Designing a minibinder against bacterial very short patch repair endonuclease

This site on very short patch repair endonuclease, a bacterial DNA repair enzyme, posed a mixed chemical problem. Aromatic rings and stretches of loop backbone lay among lysines, arginines and several acids, so a binder had to cover greasy surface without stranding polar groups away from water.

Target sequence: MADVHSVETRSYNMSQIKGKNTKPEMLVRKFLHANGFRYRLHVKDMPGRPDIILPKYKTVIFINGCFWHGHEGCKYYVIPKTRTDWWRQKINSNINNDRKACQKLTENQWNVIVIWECELRKDKLENTLKELLVKLGKT

Starting binder, a helical design of 93 residues: MTEKELDKKLEKAGSKYQEAMYDFIDNLKDDNGAFDDYDEYDYDEEYYGELADKKYKNILKDPKNRAAYDAFLQQQEDIFEEILKEYEESQKQ

All structures and outcomes here came from computation, not measurement. Each variant was built on the best design so far, called the working design, and compared with it. Swaps are always in the binder, and target residues are labelled as such.

1. With p.Gln18Leu and p.Glu45Asp applied, predicted binding was reduced. Gln18 in helix 1 had hydrogen-bonded to the backbone of target Phe67 and Tyr76, which a leucine side chain cannot do. In the binder's loop, the shorter Asp45 gave up the glutamate's contacts with target Asp123, Lys124, Leu125 and Asn127. Either loss could have mattered, and neither swap was kept.

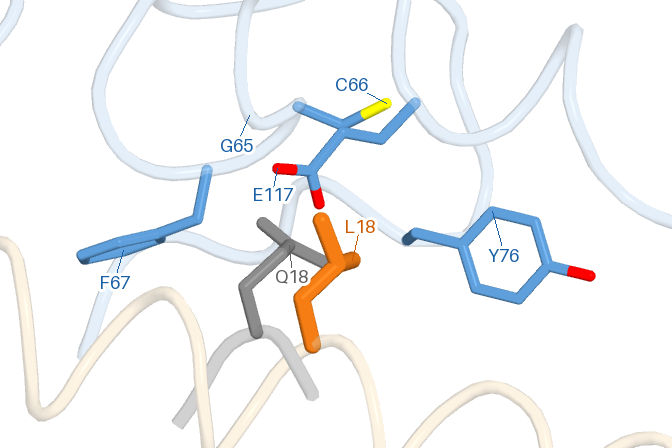
The p.Gln18Leu swap, with the old side chain in gray, the new one in orange, and target Gly65, Cys66, Phe67, Tyr76 and Glu117 in blue. Here and below, any dashes link polar atoms that lie close in one sampled model; a bond that most other predictions lack is treated as absent in the text.

2. For the variant with p.Glu11Ile and p.Phe80Tyr, computed affinity was far lower than for the working design. Position 11 in helix 1 still touched target Trp68, and position 80 in helix 3 still met target Phe67, Pro80 and Trp87. However, the binder shifted, and its Gln18 lost the bond to target Phe67. The added hydroxyl may have suited its nonpolar surroundings poorly, although it was not tested alone.

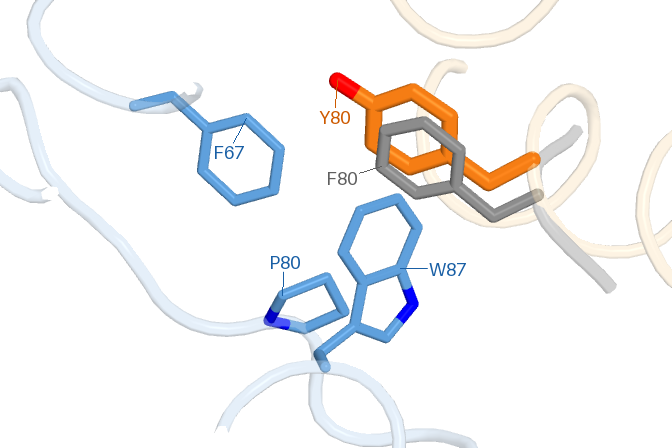
The p.Phe80Tyr swap beside target Phe67, Pro80 and Trp87.

3. The binder bearing p.Tyr22Arg and p.Glu40Lys performed like the working design in the predictions. Tyr22 in helix 1 had hydrogen-bonded to target Glu117 and the backbone of target Cys66, whereas arginine merely lay against the like-charged target Arg121. Loop position 40 stayed peripheral. The contacts did not explain this tolerance, and the pair was not adopted.

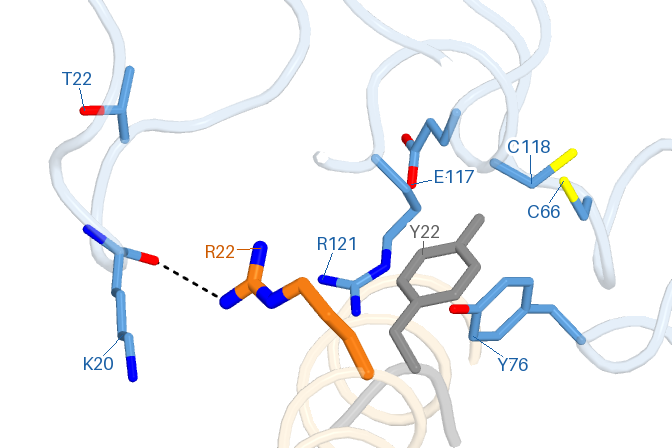
The p.Tyr22Arg swap near target Cys66, Tyr76, Glu117 and Arg121.

4. With the working design as the baseline, p.Tyr17Leu and p.Tyr22Glu kept predicted affinity about level. In helix 1, Leu17 lost the ring's contact with target Phe67, while Glu22 still lay against target Tyr76 and Arg121. The binder moved and its Ser15 gained a hydrogen bond to target Glu117, perhaps compensating. The working design stayed unchanged.

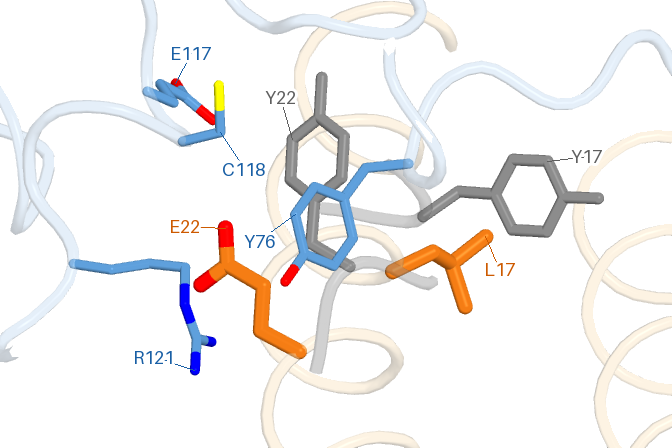
The p.Tyr22Glu and p.Tyr17Leu swaps with target Tyr76, Glu117 and Arg121, the old binder overlaid on the new pose.

5. With p.Asp36Glu and p.Glu88Met in place, the modelled binder appeared to underperform the working design. Loop position 36 made no lasting contact with either side chain. Met88 in helix 3 touched target Arg83 but could not replace the glutamate's salt bridge, a plausible cost. Binder Gln18 also lost its hydrogen bonds to the target backbone.

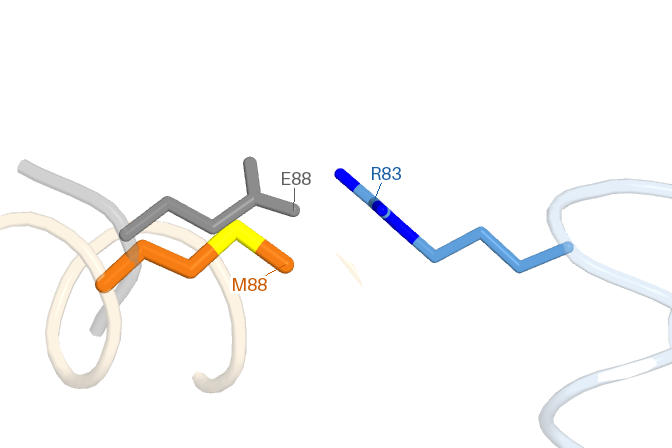
The p.Glu88Met swap beside target Arg83.

6. The p.Tyr17Asp and p.Glu81Asp form was predicted to grip the target less tightly. Asp81 in helix 3 preserved the salt bridge to target Arg83, but Asp17 lost contact with target Phe67. The binder shifted, and its Met21 left target Tyr76 and Val78. Since Leu17 had been tolerated, the missing ring alone seemed an insufficient explanation; the new charge or the shorter reach at 81 may have contributed.

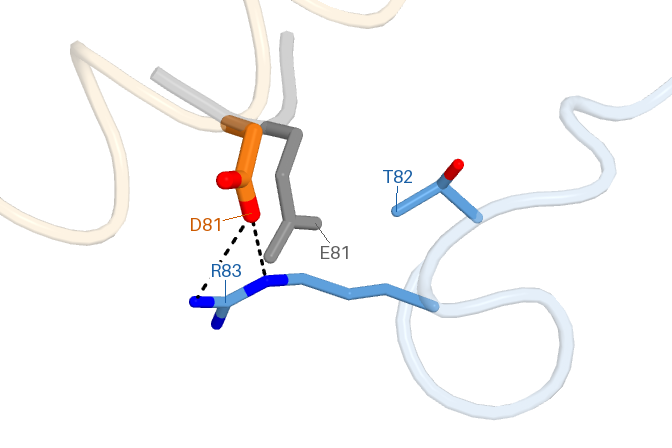
The p.Glu81Asp swap near target Thr82 and Arg83.

7. With p.Asp7Asn and p.Asp36Asn applied, predicted binding was enhanced. Asp7 in helix 1 had touched target Trp68 and formed a salt bridge with target Lys90; Asn7 instead hydrogen-bonded to that lysine. Loop position 36, previously unengaged, now rested against target Asp123. Removing a negative charge plausibly eased the approach to that acid, though credit could not be divided. Both swaps entered the working design.

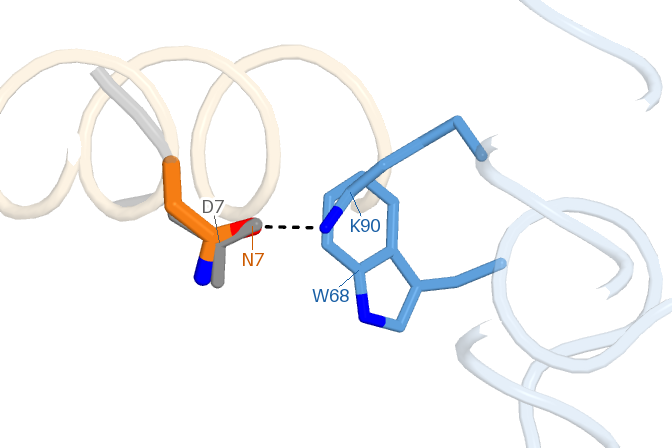
The p.Asp7Asn swap with target Trp68 and Lys90.

8. For the variant with p.Gln18Arg and p.Leu73Glu, computed affinity was far lower. Arg18 lay against target Tyr76 and Val78 without glutamine's bonds to the backbone, and Glu73 in helix 3 lost leucine's nonpolar contact with target Val78. The binder also shifted, bringing its Lys4 near target Arg49, a probably repulsive pairing.

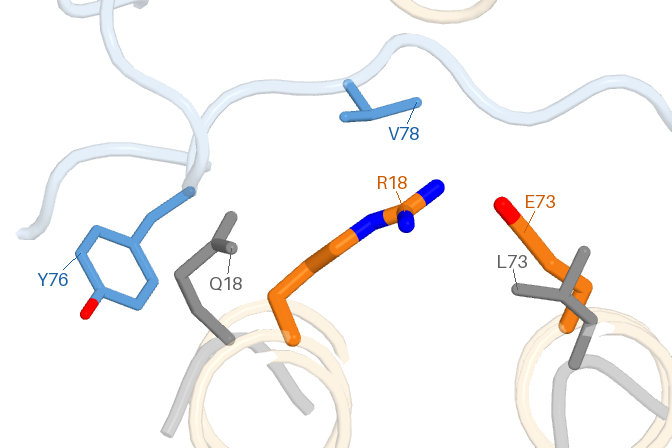
The p.Gln18Arg and p.Leu73Glu swaps with target Tyr76 and Val78, the old binder overlaid on the new pose.

9. The binder bearing p.Glu11Lys and p.Tyr56Glu underperformed the working design in the predictions. Lys11 maintained contact with target Trp68. In helix 2, Tyr56 had leaned on target Lys75, and Glu56 added a salt bridge to it. However, binder Asp53 and Phe35 lost their hold on that lysine, and binder Asn36 left target Asp123. The new bridge may simply have displaced an existing one.

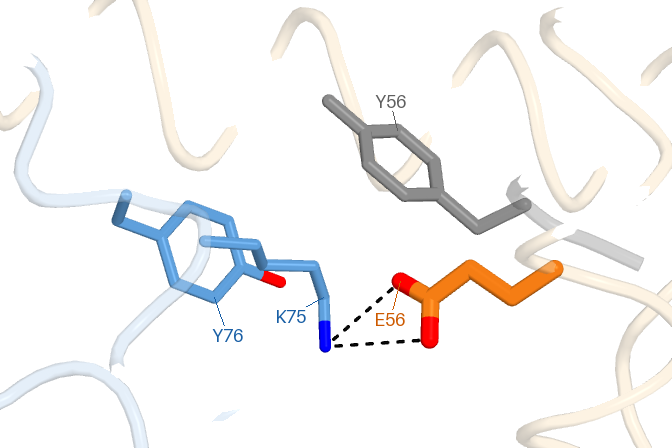
The p.Tyr56Glu swap beside target Lys75 and Tyr76.

10. Relative to the working design, p.Glu45Lys and p.Leu84Glu raised predicted affinity. Loop position 45 traded a hydrogen bond with target Asn127 for a salt bridge with target Glu126. In helix 3, Glu84 stayed against target Arg83, without a salt bridge, but lost leucine's contact with target Trp86. The binder resettled, bringing its Asn7 and Glu11 onto that tryptophan. Better charge matching at either position may have helped, and both swaps were carried forward.

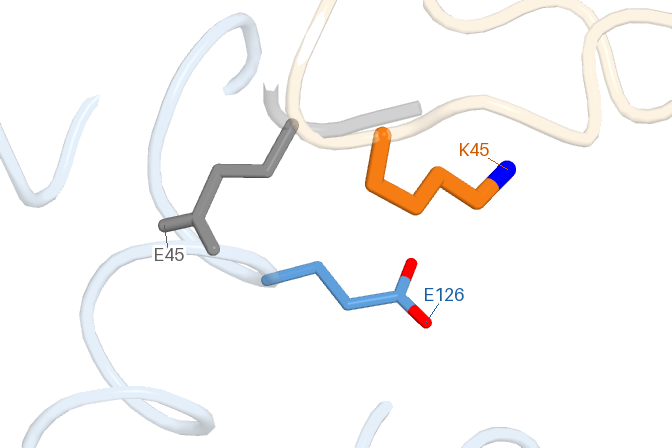
The p.Glu45Lys swap with target Glu126, the old binder overlaid on the new pose.

11. With p.Asp39Tyr and p.Asp42Ala in place, the modelled binder appeared to fall far short of the working design. Neither loop aspartate had made lasting contact, Ala42 made none, and Tyr39 only grazed target Glu119 and Lys124, so direct contacts explained little. The binder shifted and its Asn36 left target Lys122 and Asp123, possibly reflecting an altered loop shape.

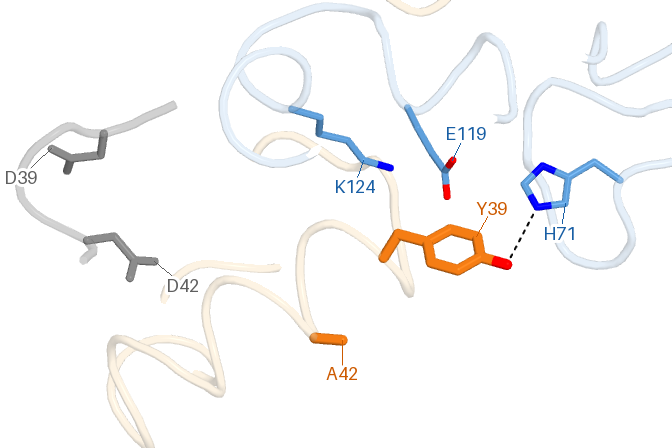
The p.Asp39Tyr and p.Asp42Ala swaps with target His71, Glu119 and Lys124, the old binder overlaid on the new pose.

12. The p.Asp42Ala and p.Lys45Leu form was predicted to grip far less tightly. Ala42 only brushed target Asn127, Leu45 forfeited the salt bridge to target Glu126, and binder Asp37 lost its bridge to target Lys122 as the pose changed. Sharing p.Asp42Ala with the previous variant suggested a structural role for Asp42, but that swap was never isolated.

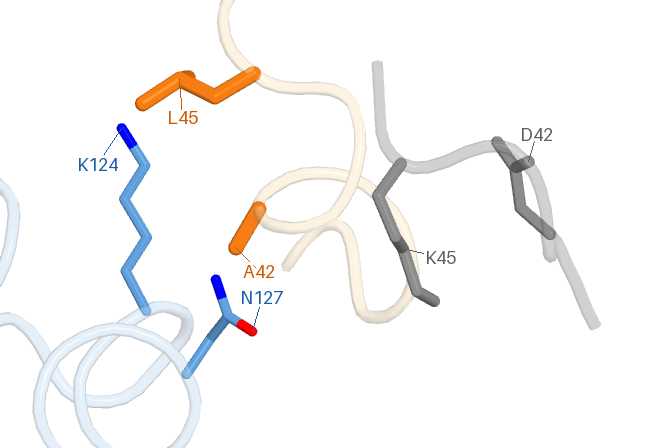
The p.Lys45Leu and p.Asp42Ala swaps with target Lys124 and Asn127, the old binder overlaid on the new pose.

13. With p.Leu10Tyr and p.Ile25Asp applied in helix 1, predicted binding was reduced. Tyr10 retained contact with target Trp86 and Trp87 and added target Arg83. Ile25 had rested on target Lys75 and Tyr76; Asp25 formed a salt bridge to the first and a hydrogen bond to the second. Meanwhile, binder Asp26 lost its bond to that tyrosine, so the adjacent acids may have competed.

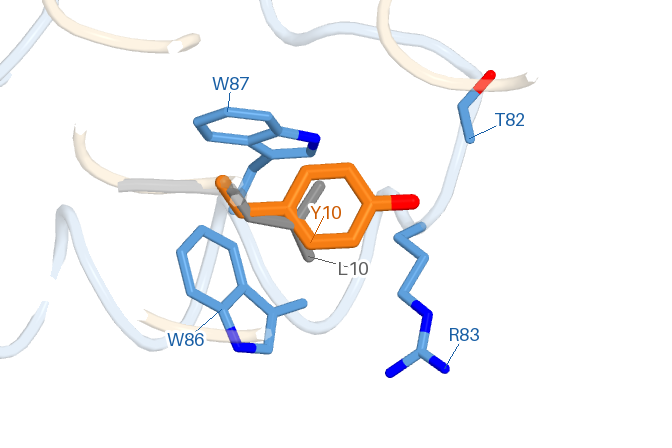
The p.Leu10Tyr swap near target Arg83, Trp86 and Trp87.

14. For the variant with p.Gln18Asn and p.Glu46Leu, computed affinity was far lower. In the working design, Gln18 bonded to the backbone of target Phe67 and Trp68. Asparagine, one methylene shorter, kept only the first of these bonds and gained one to target Glu117. In the loop, Leu46 lost a salt bridge to target Lys130. Both amide reach and charge pairing may have mattered.

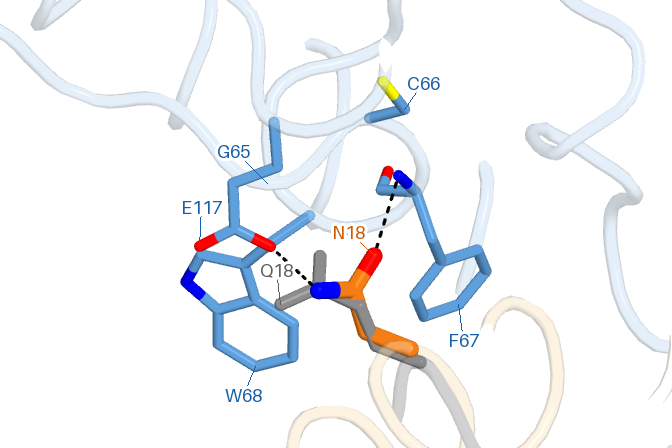
The p.Gln18Asn swap among target Gly65, Phe67, Trp68 and Glu117.

15. The binder bearing p.Tyr56Leu and p.Glu77Ala greatly underperformed the working design in the predictions. Leu56 no longer reached target Lys75. Glu77 in helix 3 had hydrogen-bonded to the backbone of target Lys81 and Thr82 and to that threonine's side chain, whereas alanine scarcely met the threonine. Losing this polar anchor plausibly contributed to the accompanying shift in pose.

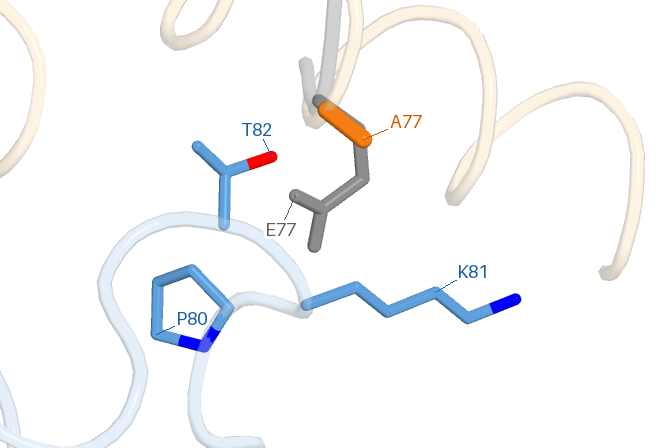
The p.Glu77Ala swap beside target Pro80, Lys81 and Thr82.

16. Against the working design, p.Ile25Val and p.Phe80Leu kept predicted affinity near baseline. Val25 still touched target Lys75 and Tyr76, and Leu80 preserved the ring's contacts with target Pro80, Thr82 and Trp87. Smaller nonpolar side chains apparently sufficed, but they were not adopted.

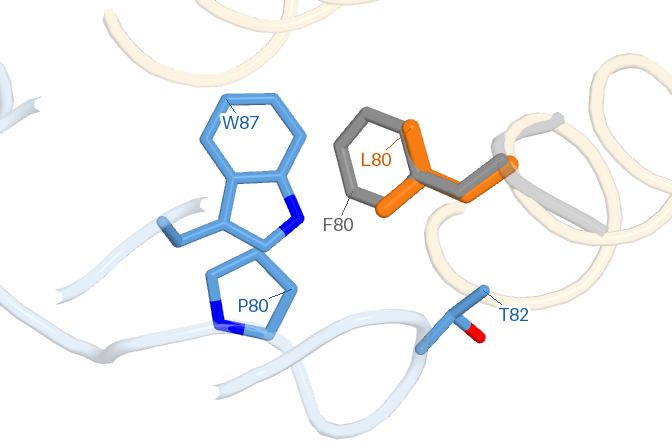
The p.Phe80Leu swap with target Pro80, Thr82 and Trp87.

17. With p.Leu10Tyr and p.Phe80Leu in place, the modelled binder appeared to match the working design. Tyr10 again added target Arg83 to its tryptophan contacts, and Leu80 kept the phenylalanine's partners. Neither was retained, but the tolerance for Tyr10 pointed to p.Ile25Asp as the likelier liability in variant 13.

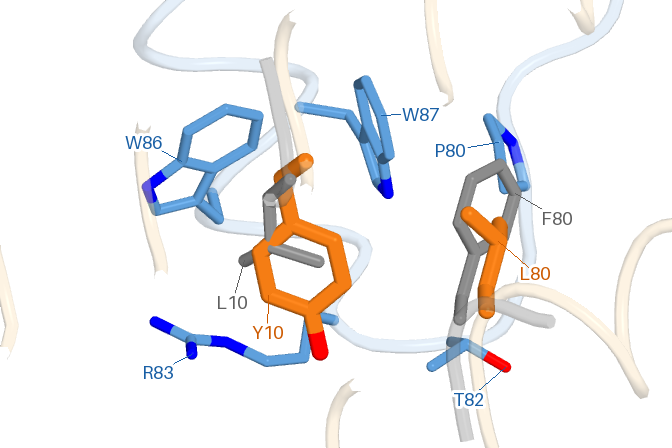
The p.Leu10Tyr and p.Phe80Leu swaps among target Pro80, Thr82, Arg83, Trp86 and Trp87.

18. The p.Leu6Ser and p.Glu19Lys form was predicted to grip far less tightly. Leu6 had only skimmed target Arg83, Glu19 had sat near the like-charged target Glu117, and neither replacement in helix 1 made lasting contact. These local changes did not explain the drop. The binder moved, however, and its Leu10, Glu11 and Ser15 lost contacts with target Trp87, Trp86 and Trp68, respectively.

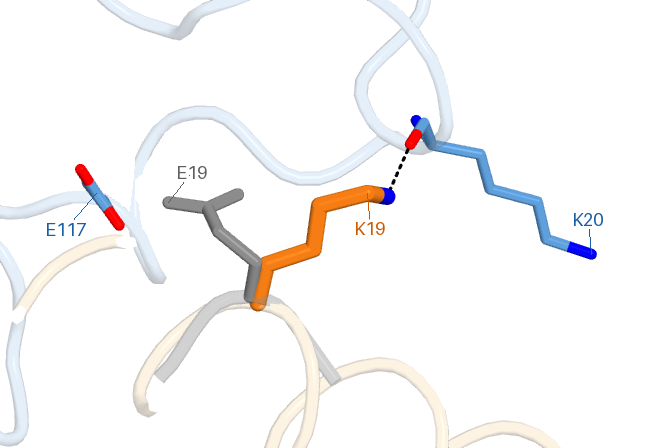
The p.Glu19Lys swap near target Lys20 and Glu117.

The best design overall was variant 10, carrying p.Asp7Asn, p.Asp36Asn, p.Glu45Lys and p.Leu84Glu. Its predicted binding was far better than that of the start, and its interface was modelled with confidence.

Final sequence: MTEKELNKKLEKAGSKYQEAMYDFIDNLKDDNGAFNDYDEYDYDKEYYGELADKKYKNILKDPKNRAAYDAFLQQQEDIFEEIEKEYEESQKQ

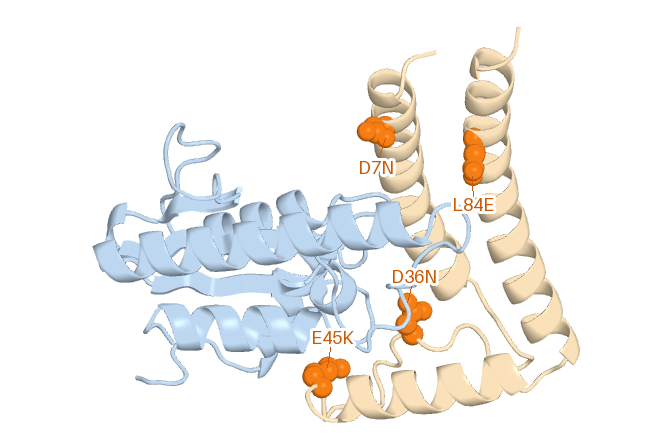
The whole final complex, with the target in pale blue, the binder in pale orange and side chains differing from the start as orange spheres.

Taken together, the predictions favored polar side chains able to reach the target's loop backbone: binder Gln18 at target Phe67 and Trp68, and binder Glu77 at target Lys81 and Thr82. Around these, they favored hydrophobic or aromatic cover from binder position 10 on target Trp86 and Trp87, position 25 on target Lys75 and Tyr76, and position 80 on target Pro80 and Trp87. Size was negotiable there, as binder Tyr10, Val25 and Leu80 were tolerated. Binder Tyr22, despite its many contacts, appeared replaceable.

Preferred charge depended on the local partner. The favored binder had neutral Asn7 by target Trp86 and Asn36 by target Asp123, positive Lys45 opposite target Glu126, and acids at 46 and 84 near target Lys130 and Arg83, respectively.

Because swaps came in pairs, individual assignments remained inferences. With that caution, the predictions favored keeping binder Gln18, Tyr56 and Glu77, avoiding aspartate at 17 or 25 and tyrosine at 80, and not trading loop charges for hydrophobic groups. They also favored care with seemingly idle binder residues such as Leu6 and Asp42, whose replacement accompanied some of the large computed losses.